Sequence changes and predicted binding in a two-helix minibinder against a ferredoxin-type domain

The target is a 2Fe-2S ferredoxin-type domain-containing protein from Pseudomonadota; proteins of this family carry an iron-sulfur cluster that serves in electron transfer. Structures and outcomes alike are computed here, and nothing has been measured in a laboratory.

Target sequence: MPRIKFVEHDGTVHEVDVDSGSSLMKAAIDNLVPGIDADCGGECSCATCHVVLTDDWFKRLGSPVDREEEMLDMNPERRDTSRLSCQIRISEELEGIEVLLPEFQF

Starting design, a 63-residue minibinder: NREEELERYLEILVKLLNMLRRNGMEGRKRRVIEEFVLFMRKRGFDVSFEDLEEFRRIVEALQ

In silico complex, binder last:
Amino acid sequence: MPRIKFVEHDGTVHEVDVDSGSSLMKAAIDNLVPGIDADCGGECSCATCHVVLTDDWFKRLGSPVDREEEMLDMNPERRDTSRLSCQIRISEELEGIEVLLPEFQF
Amino acid sequence: NREEELERYLEILVKLLNMLRRNGMEGRKRRVIEEFVLFMRKRGFDVSFEDLEEFRRIVEALQ
Repeated sequence: MPRIKFVEHDGTVHEVDVDSGSSLMKAAIDNLVPGIDADCGGECSCATCHVVLTDDWFKRLGSPVDREEEMLDMNPERRDTSRLSCQIRISEELEGIEVLLPEFQF
Repeated sequence: NREEELERYLEILVKLLNMLRRNGMEGRKRRVIEEFVLFMRKRGFDVSFEDLEEFRRIVEALQ
């Protein structure tokens, strides 16, 4: 079970162990991590699951494409390493990933 | 470029609201406007929910 580190905007850390196969968004919701919403149920039709990755993890996971890119372009808090957490599947390679949560979700 | 920043945020808000309509999520519209008020106030803009709701109405009327 990879360990995921969610870091809130104020620096509060939530470390959770989750089974592979779920999305990063679902892991946060199921473990009551504040700062991520799942209004669209993971269909990439809203941007309420916005997260910011470290440079290293962003390079490993790749850039957003297609619909994810379109949704992120509408986010005024978008960073160079932003992703939608509903589009990131948890696998053993995510062990120790640090996931930063923005102040606002839209 | 304070005025340019305001225009950019309002354009983004329009895009977000249109996305909500397109995806059948109009029930979230109020929450998005509320979050945008807080976001803009943090950036130094003196806006209210009523201001952004009136803006939305005007934009939709120009449709």

In the modelled complex, two binder helices lie against the target. Helix 1 places Ile12, Lys15, Leu16 and Met19 along the target's Met71, Met74 and Pro76, with Arg22 in a salt bridge to the target's Glu70. Helix 2 sets Phe36, Leu38 and Phe39 against a greasy patch formed by the target's Pro76, Phe104 and Phe106. Charged binder residues ring this core: Arg28 pairs with the target's Asp39, Arg31 with Asp37 and Lys42 with Glu103. The starting design serves as the first template, and each mutant is compared with the template of the moment.

The first mutant carries F36W, in helix 2, where Phe36 of the binder touches the target's Pro76 and Phe106. The substitution is predicted to be beneficial for binding the target, and the mutant becomes the template. Trp36 keeps both contacts, while the binder's Leu16 loses its hold on the target's Met74. A plausible reason is the larger aromatic surface that Trp offers to a proline and a phenylalanine.

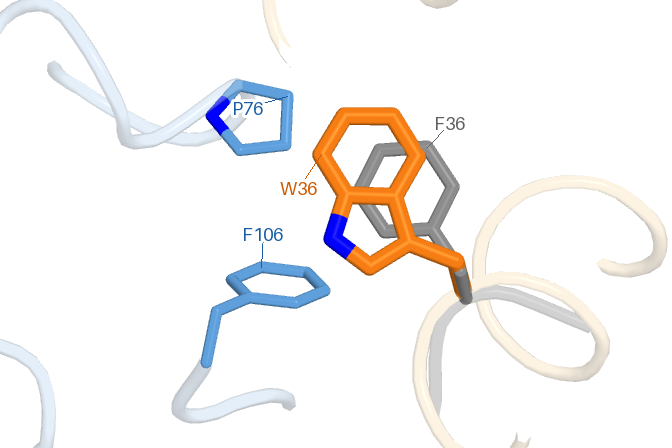
Close-up of F36W with the target's Pro76 and Phe106, the old side chain in gray, the new one in orange and the target's residues in blue. The close-ups each come from a single predicted structure, whose polar contacts are dashed; only those that persist from model to model count as bonds in the text.

The next mutant combines I12T, E35Q and F39Y. In the template, Ile12 lies against the target's Met74 and Pro76, Glu35 rests on Phe106, and Phe39 reaches Pro76, Glu77, Phe104 and Phe106. This binder is expected to bind the target less avidly than the template, which stays in place. None of the new side chains is placed reliably, so the contacts give no explanation. All three substitutions alter polarity or charge, and their effects cannot be separated.

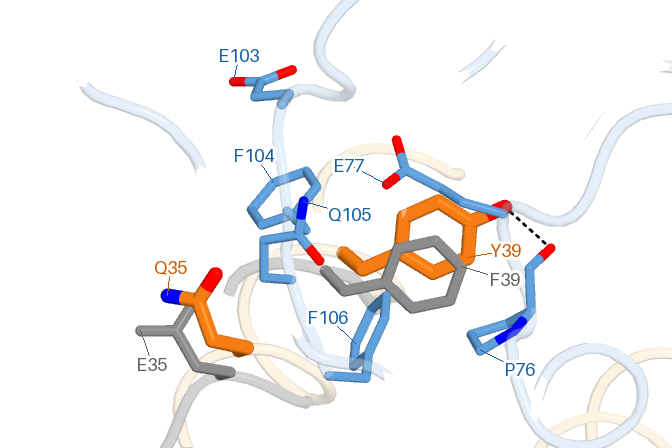
Close-up of F39Y and E35Q with the target's Pro76, Glu77, Glu103, Phe104, Gln105 and Phe106.

Another mutant joins L16M, F39I and K42N. Leu16 only grazes the target's Met74 and Phe106, Phe39 fills the patch around Pro76 and Phe104, and Lys42 forms a salt bridge with Glu103. With these substitutions the interaction is predicted to weaken greatly, and the template is kept. The new side chains have no dependable positions. Losing an aromatic ring at 39 and a positive charge at 42 may both contribute, but the mutant does not tell them apart.

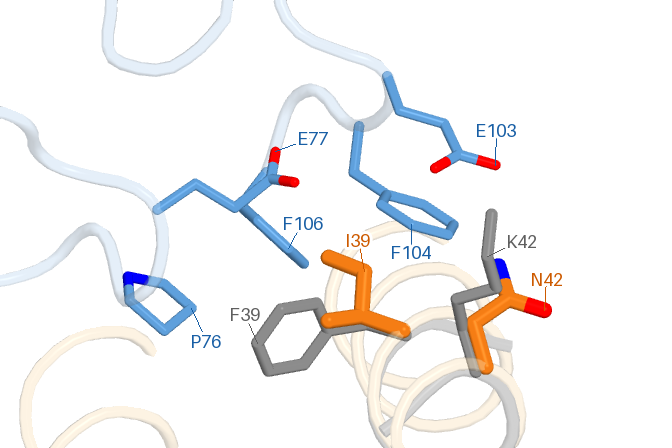
Close-up of F39I and K42N, with the mutant laid onto the earlier design's pose and the target's Pro76, Glu77, Glu103, Phe104 and Phe106 drawn.

I12L, L16K and V37A come next. Ile12 touches the target's Met74 and Pro76, Leu16 has its light contact with Met74 and Phe106, and Val37 has no steady target contact. Together the substitutions are predicted to be neutral for binding, and the template does not change. Leu12 retains both contacts of Ile12, and Lys16 hydrogen-bonds to the backbone of the target's Cys46 and Phe106. The binder's Asn23 gains a hydrogen bond to the backbone of Ser45, whereas Arg28 loses the one it made to the backbone of Phe106. These gains and losses may roughly cancel.

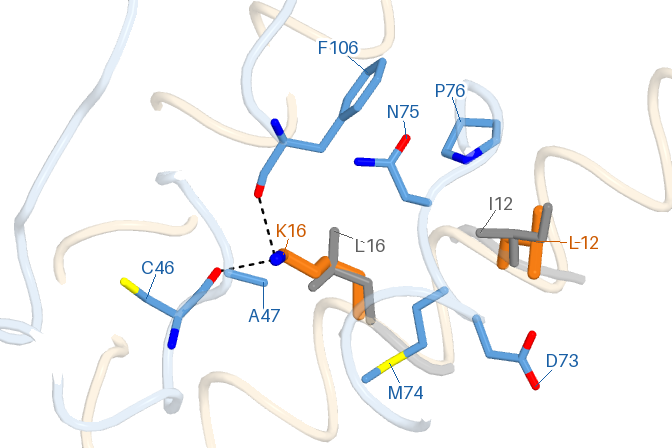
Close-up of I12L and L16K with the target's Cys46, Ala47, Asp73, Met74, Asn75, Pro76 and Phe106.

K15Y is tested alone. Lys15, in helix 1, lies along the target's Met74. The mutant is expected to bind the target far less avidly than the template, which is retained. Tyr15 has no trustworthy placement. The substitution removes a positive charge close to an acidic stretch of the target, which may be part of the cost.

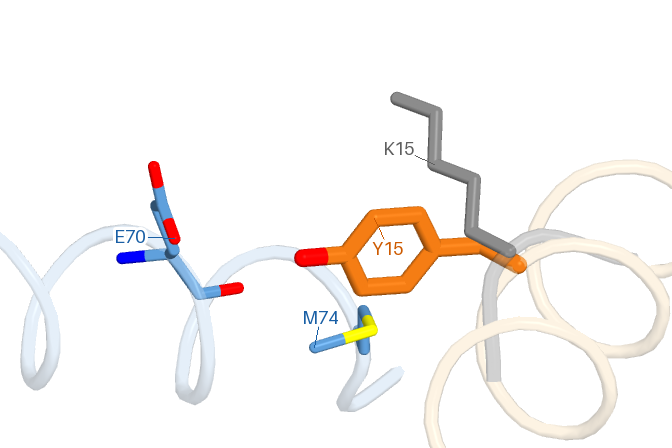
Close-up of K15Y, with the mutant laid onto the earlier design's pose and the target's Glu70 and Met74 drawn.

The following mutant pairs M19V with K42R. Met19 contacts the target's Met71 and Met74 from helix 1, and Lys42 holds its salt bridge to Glu103 from helix 2. Once both are introduced, the interaction is predicted to weaken severely, so the template stands. Neither new side chain is confidently located. Val is shorter than Met and may reach the two methionines poorly; Arg keeps the positive charge, so charge alone does not account for the result.

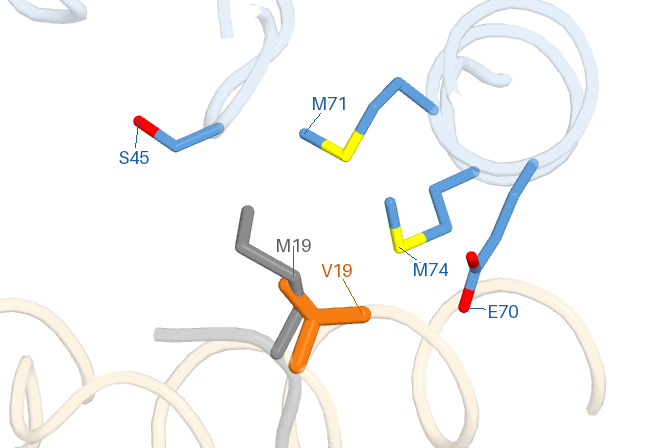
Close-up of M19V with the target's Ser45, Glu70, Met71 and Met74.

F39L isolates position 39, where Phe39 touches the target's Pro76, Glu77, Phe104 and Phe106. The substitution is predicted to be strongly detrimental to binding, and the template is unchanged. Leu39 cannot be placed with confidence. Since Leu is also hydrophobic, the likely loss is the size and aromatic character of the ring.

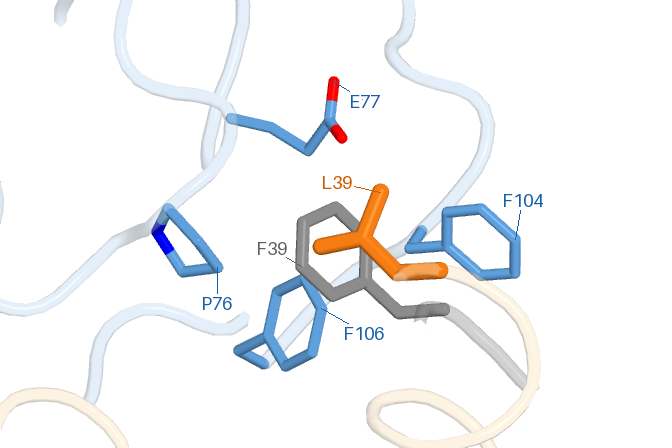
Close-up of F39L with the target's Pro76, Glu77, Phe104 and Phe106.

I12L returns, now together with M19F. Ile12 contacts the target's Met74 and Pro76, and Met19 contacts Met71 and Met74. This mutant is predicted to bind the target far more avidly than the template and replaces it. Leu12 holds the same two residues, while Phe19 keeps both methionines and adds Arg67. The binder's Leu16 regains Met74, and Arg22 its salt bridge with Glu70. The broad, nonpolar ring at 19 probably suits the methionines, although the two substitutions are not tested separately.

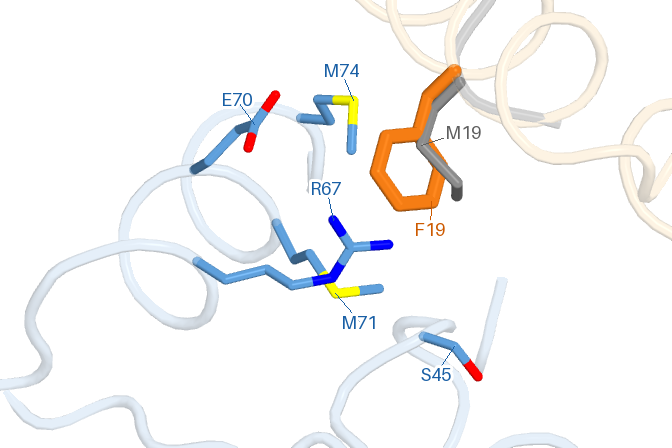
Close-up of M19F with the target's Ser45, Arg67, Glu70, Met71 and Met74.

Y9W, L12W and R31K are then combined. Tyr9 touches the target's Pro76, Leu12 touches Met74 and Pro76, and Arg31 forms salt bridges with Asp37 and Asp39. The interaction is predicted to weaken markedly, and the template remains. Trp9 keeps Pro76, and Trp12 even adds Asn75 and a hydrogen bond to the backbone of Met74. Lys31, however, pairs only with Asp39, and the binder's Arg22 loses Glu70. Fewer charge pairs may outweigh the extra aromatic surface.

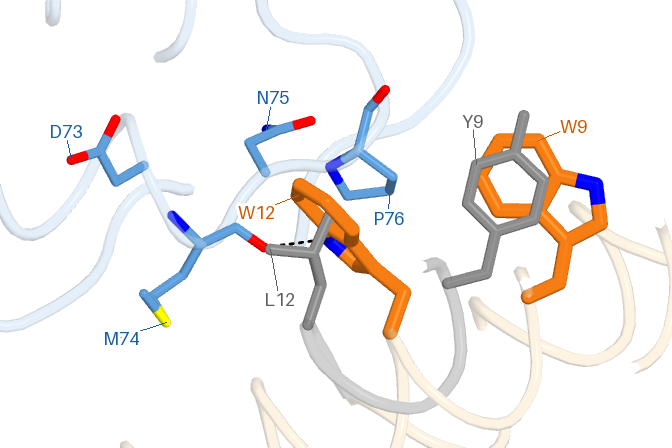
Close-up of L12W and Y9W with the target's Asp73, Met74, Asn75 and Pro76.

The next mutant has L12M, R28L and K42Q. Leu12 lies on the target's Met74 and Pro76, Arg28 pairs with Asp39 and hydrogen-bonds to the backbone of Phe106, and Lys42 pairs with Glu103. The set is predicted to be highly detrimental to binding, leaving the template as it was. No new side chain is reliably positioned. Two positive charges facing target acids disappear together, a likely though unseparated cause.

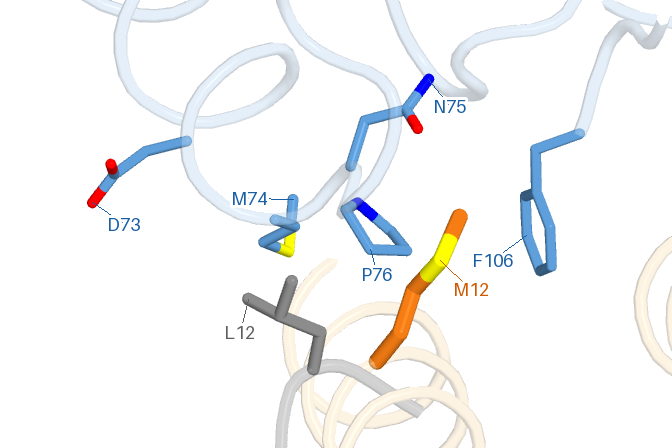
Close-up of L12M with the target's Asp73, Met74, Asn75, Pro76 and Phe106.

E35T stands alone. Glu35, in helix 2, rests on the target's Phe106. The mutant is expected to bind the target about as avidly as the template, which is not replaced. Thr35 touches Phe104 as well as Phe106, and the binder's Arg28 also settles against Asp39. The carboxylate at 35 therefore seems dispensable beside two phenylalanines.

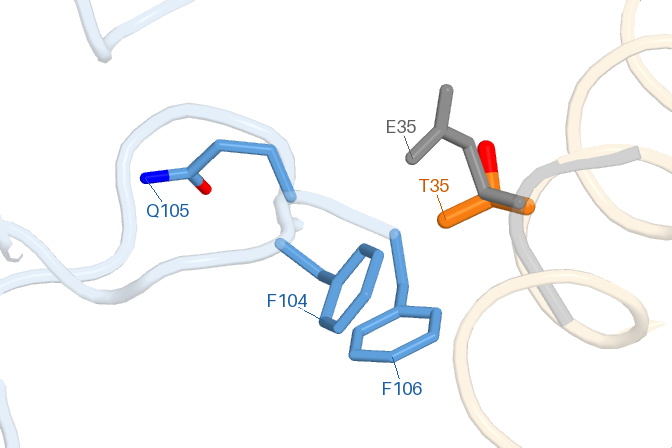
Close-up of E35T with the target's Phe104, Gln105 and Phe106.

K15F and F19Q change two neighbors on helix 1. Lys15 lies along the target's Met74, and Phe19 covers Arg67, Met71 and Met74. With both in place, the interaction is predicted to weaken drastically, and the template is kept. Neither residue has a convincing position. Polar Gln is probably a poor match for the methionines, but the loss of Lys15 may matter too.

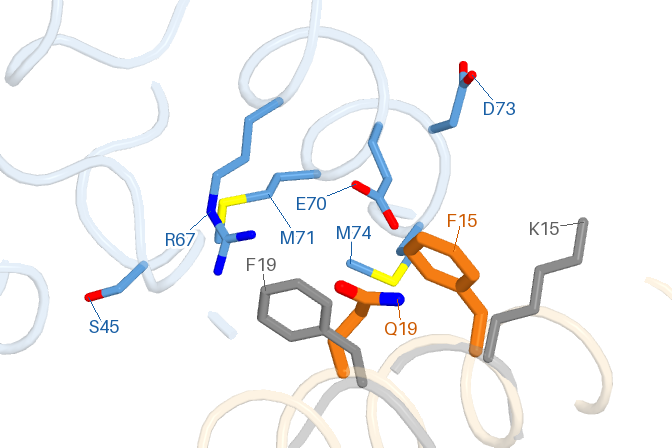
Close-up of F19Q and K15F, with the mutant laid onto the earlier design's pose and the target's Ser45, Arg67, Glu70, Met71, Asp73 and Met74 drawn.

R28E is paired with W36F, which restores the starting residue at 36. Arg28 pairs with the target's Asp39 and hydrogen-bonds to the backbone of Phe106; Trp36 touches Pro76 and Phe106. The pair is predicted to be severely detrimental to binding, and the template holds. Neither side chain is securely placed. Negative charge near Asp39 and a smaller ring at 36 are both possible causes.

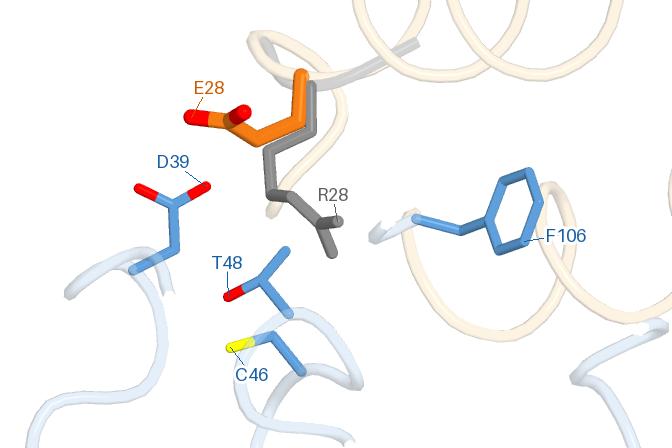
Close-up of R28E, with the mutant laid onto the earlier design's pose and the target's Asp39, Cys46, Thr48 and Phe106 drawn.

N23Y, W36V and F39L follow together. Asn23 lightly meets the target's Arg67, Trp36 touches Pro76 and Phe106, and Phe39 spans Pro76, Glu77, Phe104 and Phe106. The mutant is expected to bind the target far less avidly than the template, which persists. The binder shifts: Tyr23 gains Arg67 and a hydrogen bond to Glu70, but Val36 has no steady contact and Leu39 reaches only Thr48. Losing two aromatic rings from helix 2 probably costs more than Tyr23 returns.

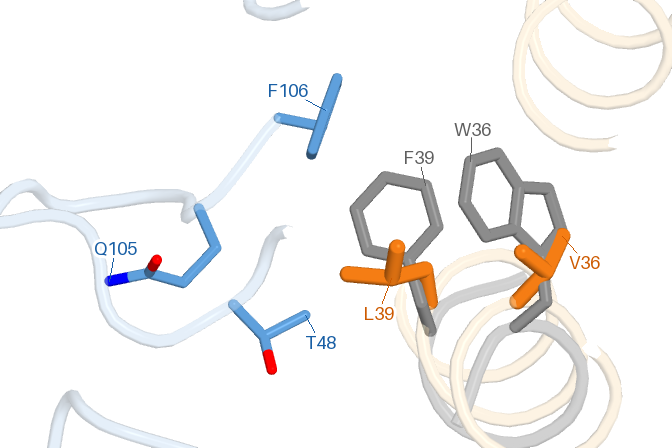
Close-up of F39L and W36V, with the old binder laid onto the new pose and the target's Thr48, Gln105 and Phe106 drawn.

F19Y adds a single hydroxyl to helix 1, where Phe19 contacts the target's Arg67, Met71 and Met74. Once it is introduced, the interaction is predicted to weaken substantially, and the template stays. Tyr19 keeps both methionines, touches Glu70 and hydrogen-bonds to Arg67. The contacts alone do not explain the loss; a polar group in a largely nonpolar contact may be unfavorable.

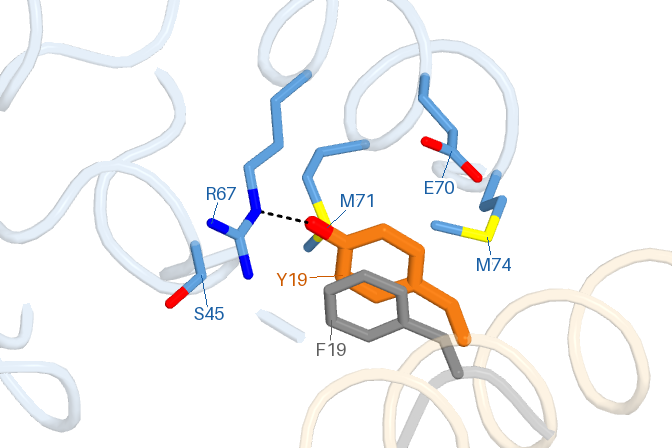
Close-up of F19Y with the target's Ser45, Arg67, Glu70, Met71 and Met74.

R31D and F39Y alter helix 2. Arg31 pairs with the target's Asp37 and Asp39, while Phe39 occupies the patch of Pro76, Glu77, Phe104 and Phe106. Together they are predicted to be strongly detrimental to binding, so the template is retained. Tyr39 keeps all four contacts and adds a hydrogen bond to Glu77, but Asp31 has no steady contact and the binder's Leu38 loses Phe104. Reversing the charge opposite two aspartates is a likely contributor.

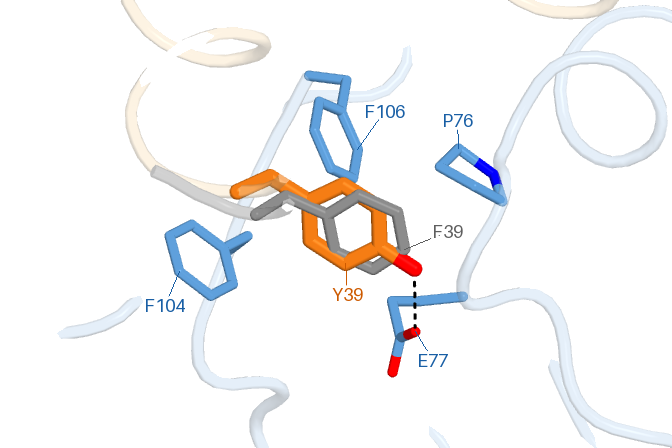
Close-up of F39Y with the target's Pro76, Glu77, Phe104 and Phe106.

L16D is a lone substitution in helix 1, where Leu16 touches the target's Met74. The mutant is expected to bind the target much less avidly than the template, which does not change. Asp16 has no credible placement. A negative charge probably suits neither Met74 nor the acidic surroundings.

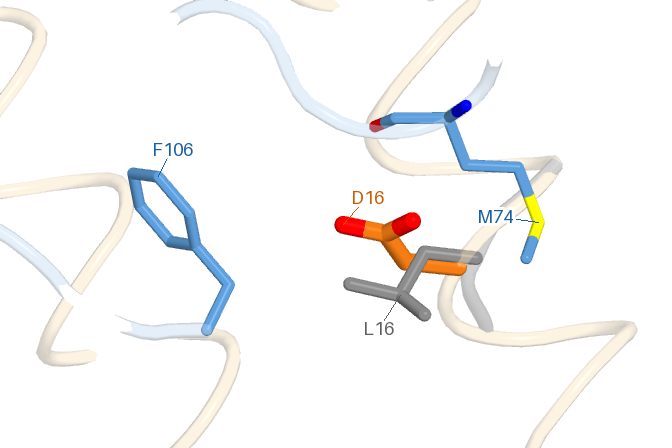
Close-up of L16D, with the mutant laid onto the earlier design's pose and the target's Met74 and Phe106 drawn.

N23H, V32F and F39E are introduced together. Asn23 and Val32 make only slight contact, with the target's Arg67 and Phe106 respectively, whereas Phe39 holds Pro76, Glu77, Phe104 and Phe106. The interaction is predicted to weaken profoundly, and the template stands. None of the three is placed dependably. A charged Glu39 among hydrophobic residues and near Glu77 is a probable, though not isolated, cause.

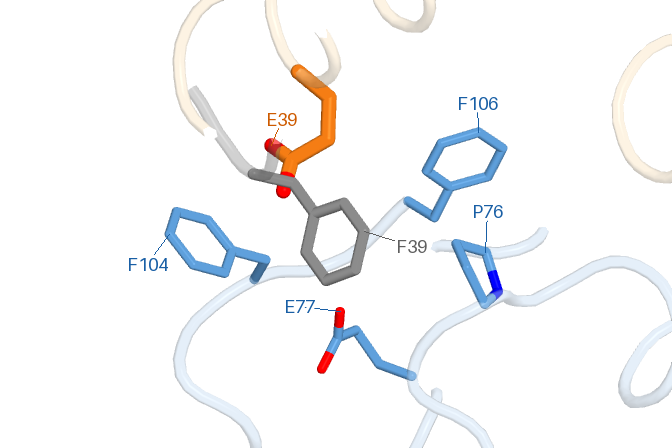
Close-up of F39E with the target's Pro76, Glu77, Phe104 and Phe106.

A further mutant unites L16K, R28E and E35T. Leu16 touches the target's Met74, Arg28 pairs with Asp39 and hydrogen-bonds to the backbone of Phe106, and Glu35 rests on Phe106. The combination is predicted to be beneficial for binding the target and becomes the template. Lys16 keeps Met74 and hydrogen-bonds to the backbone of Phe106, and Thr35 touches Phe104 and Phe106. Glu28 sits close to Asp39 with like charge, and the binder's Arg31 loses Asp37. Lys16 may compensate for the hydrogen bond lost with Arg28, but no substitution earns sole credit.

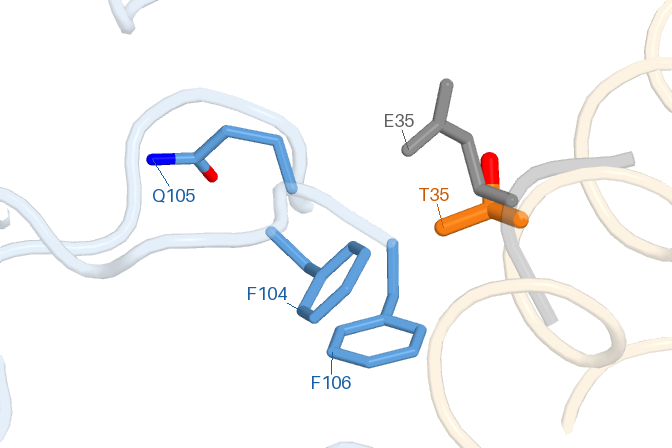
Close-up of E35T with the target's Phe104, Gln105 and Phe106.

This last mutant is the best design overall, predicted to bind far more strongly than the starting design. It differs by I12L, L16K, M19F, R28E, E35T and F36W; whether it binds in reality is unknown.

Final design: NREEELERYLELLVKKLNFLRRNGMEGEKRRVIETWVLFMRKRGFDVSFEDLEEFRRIVEALQ

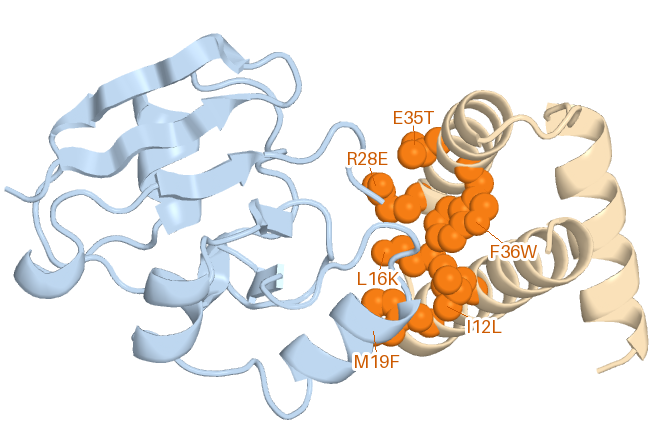
The whole final complex, with the target in pale blue, the binder in pale orange and the side chains that differ from the start shown as orange spheres.

For this target, the predictions favor an aromatic, hydrophobic core on the binder. Position 39 calls for Phe: Leu alone is costly, and Ile, Glu and Tyr appear only in losing combinations. Position 36 favors Trp over Phe, facing the target's Pro76 and Phe106. Position 19 favors Phe against Met71 and Met74, where even Tyr is predicted to be much worse. Leu suits position 12, though its own contribution is never isolated.

Around that core, the predictions favor positive charge facing the target's acids. Lys15 is best left alone, and Lys42 and Arg31 are prudent to keep, although they change only alongside other residues. Position 16 tolerates Lys but not Asp. Position 35 accepts Thr without clear gain or loss. Position 28 remains uncertain, since Glu occurs in both a losing and a winning combination, and its closeness to Asp39 is a reason for caution. The main things to avoid are polar or shortened side chains in the aromatic core and new negative charges beside the target's acidic residues.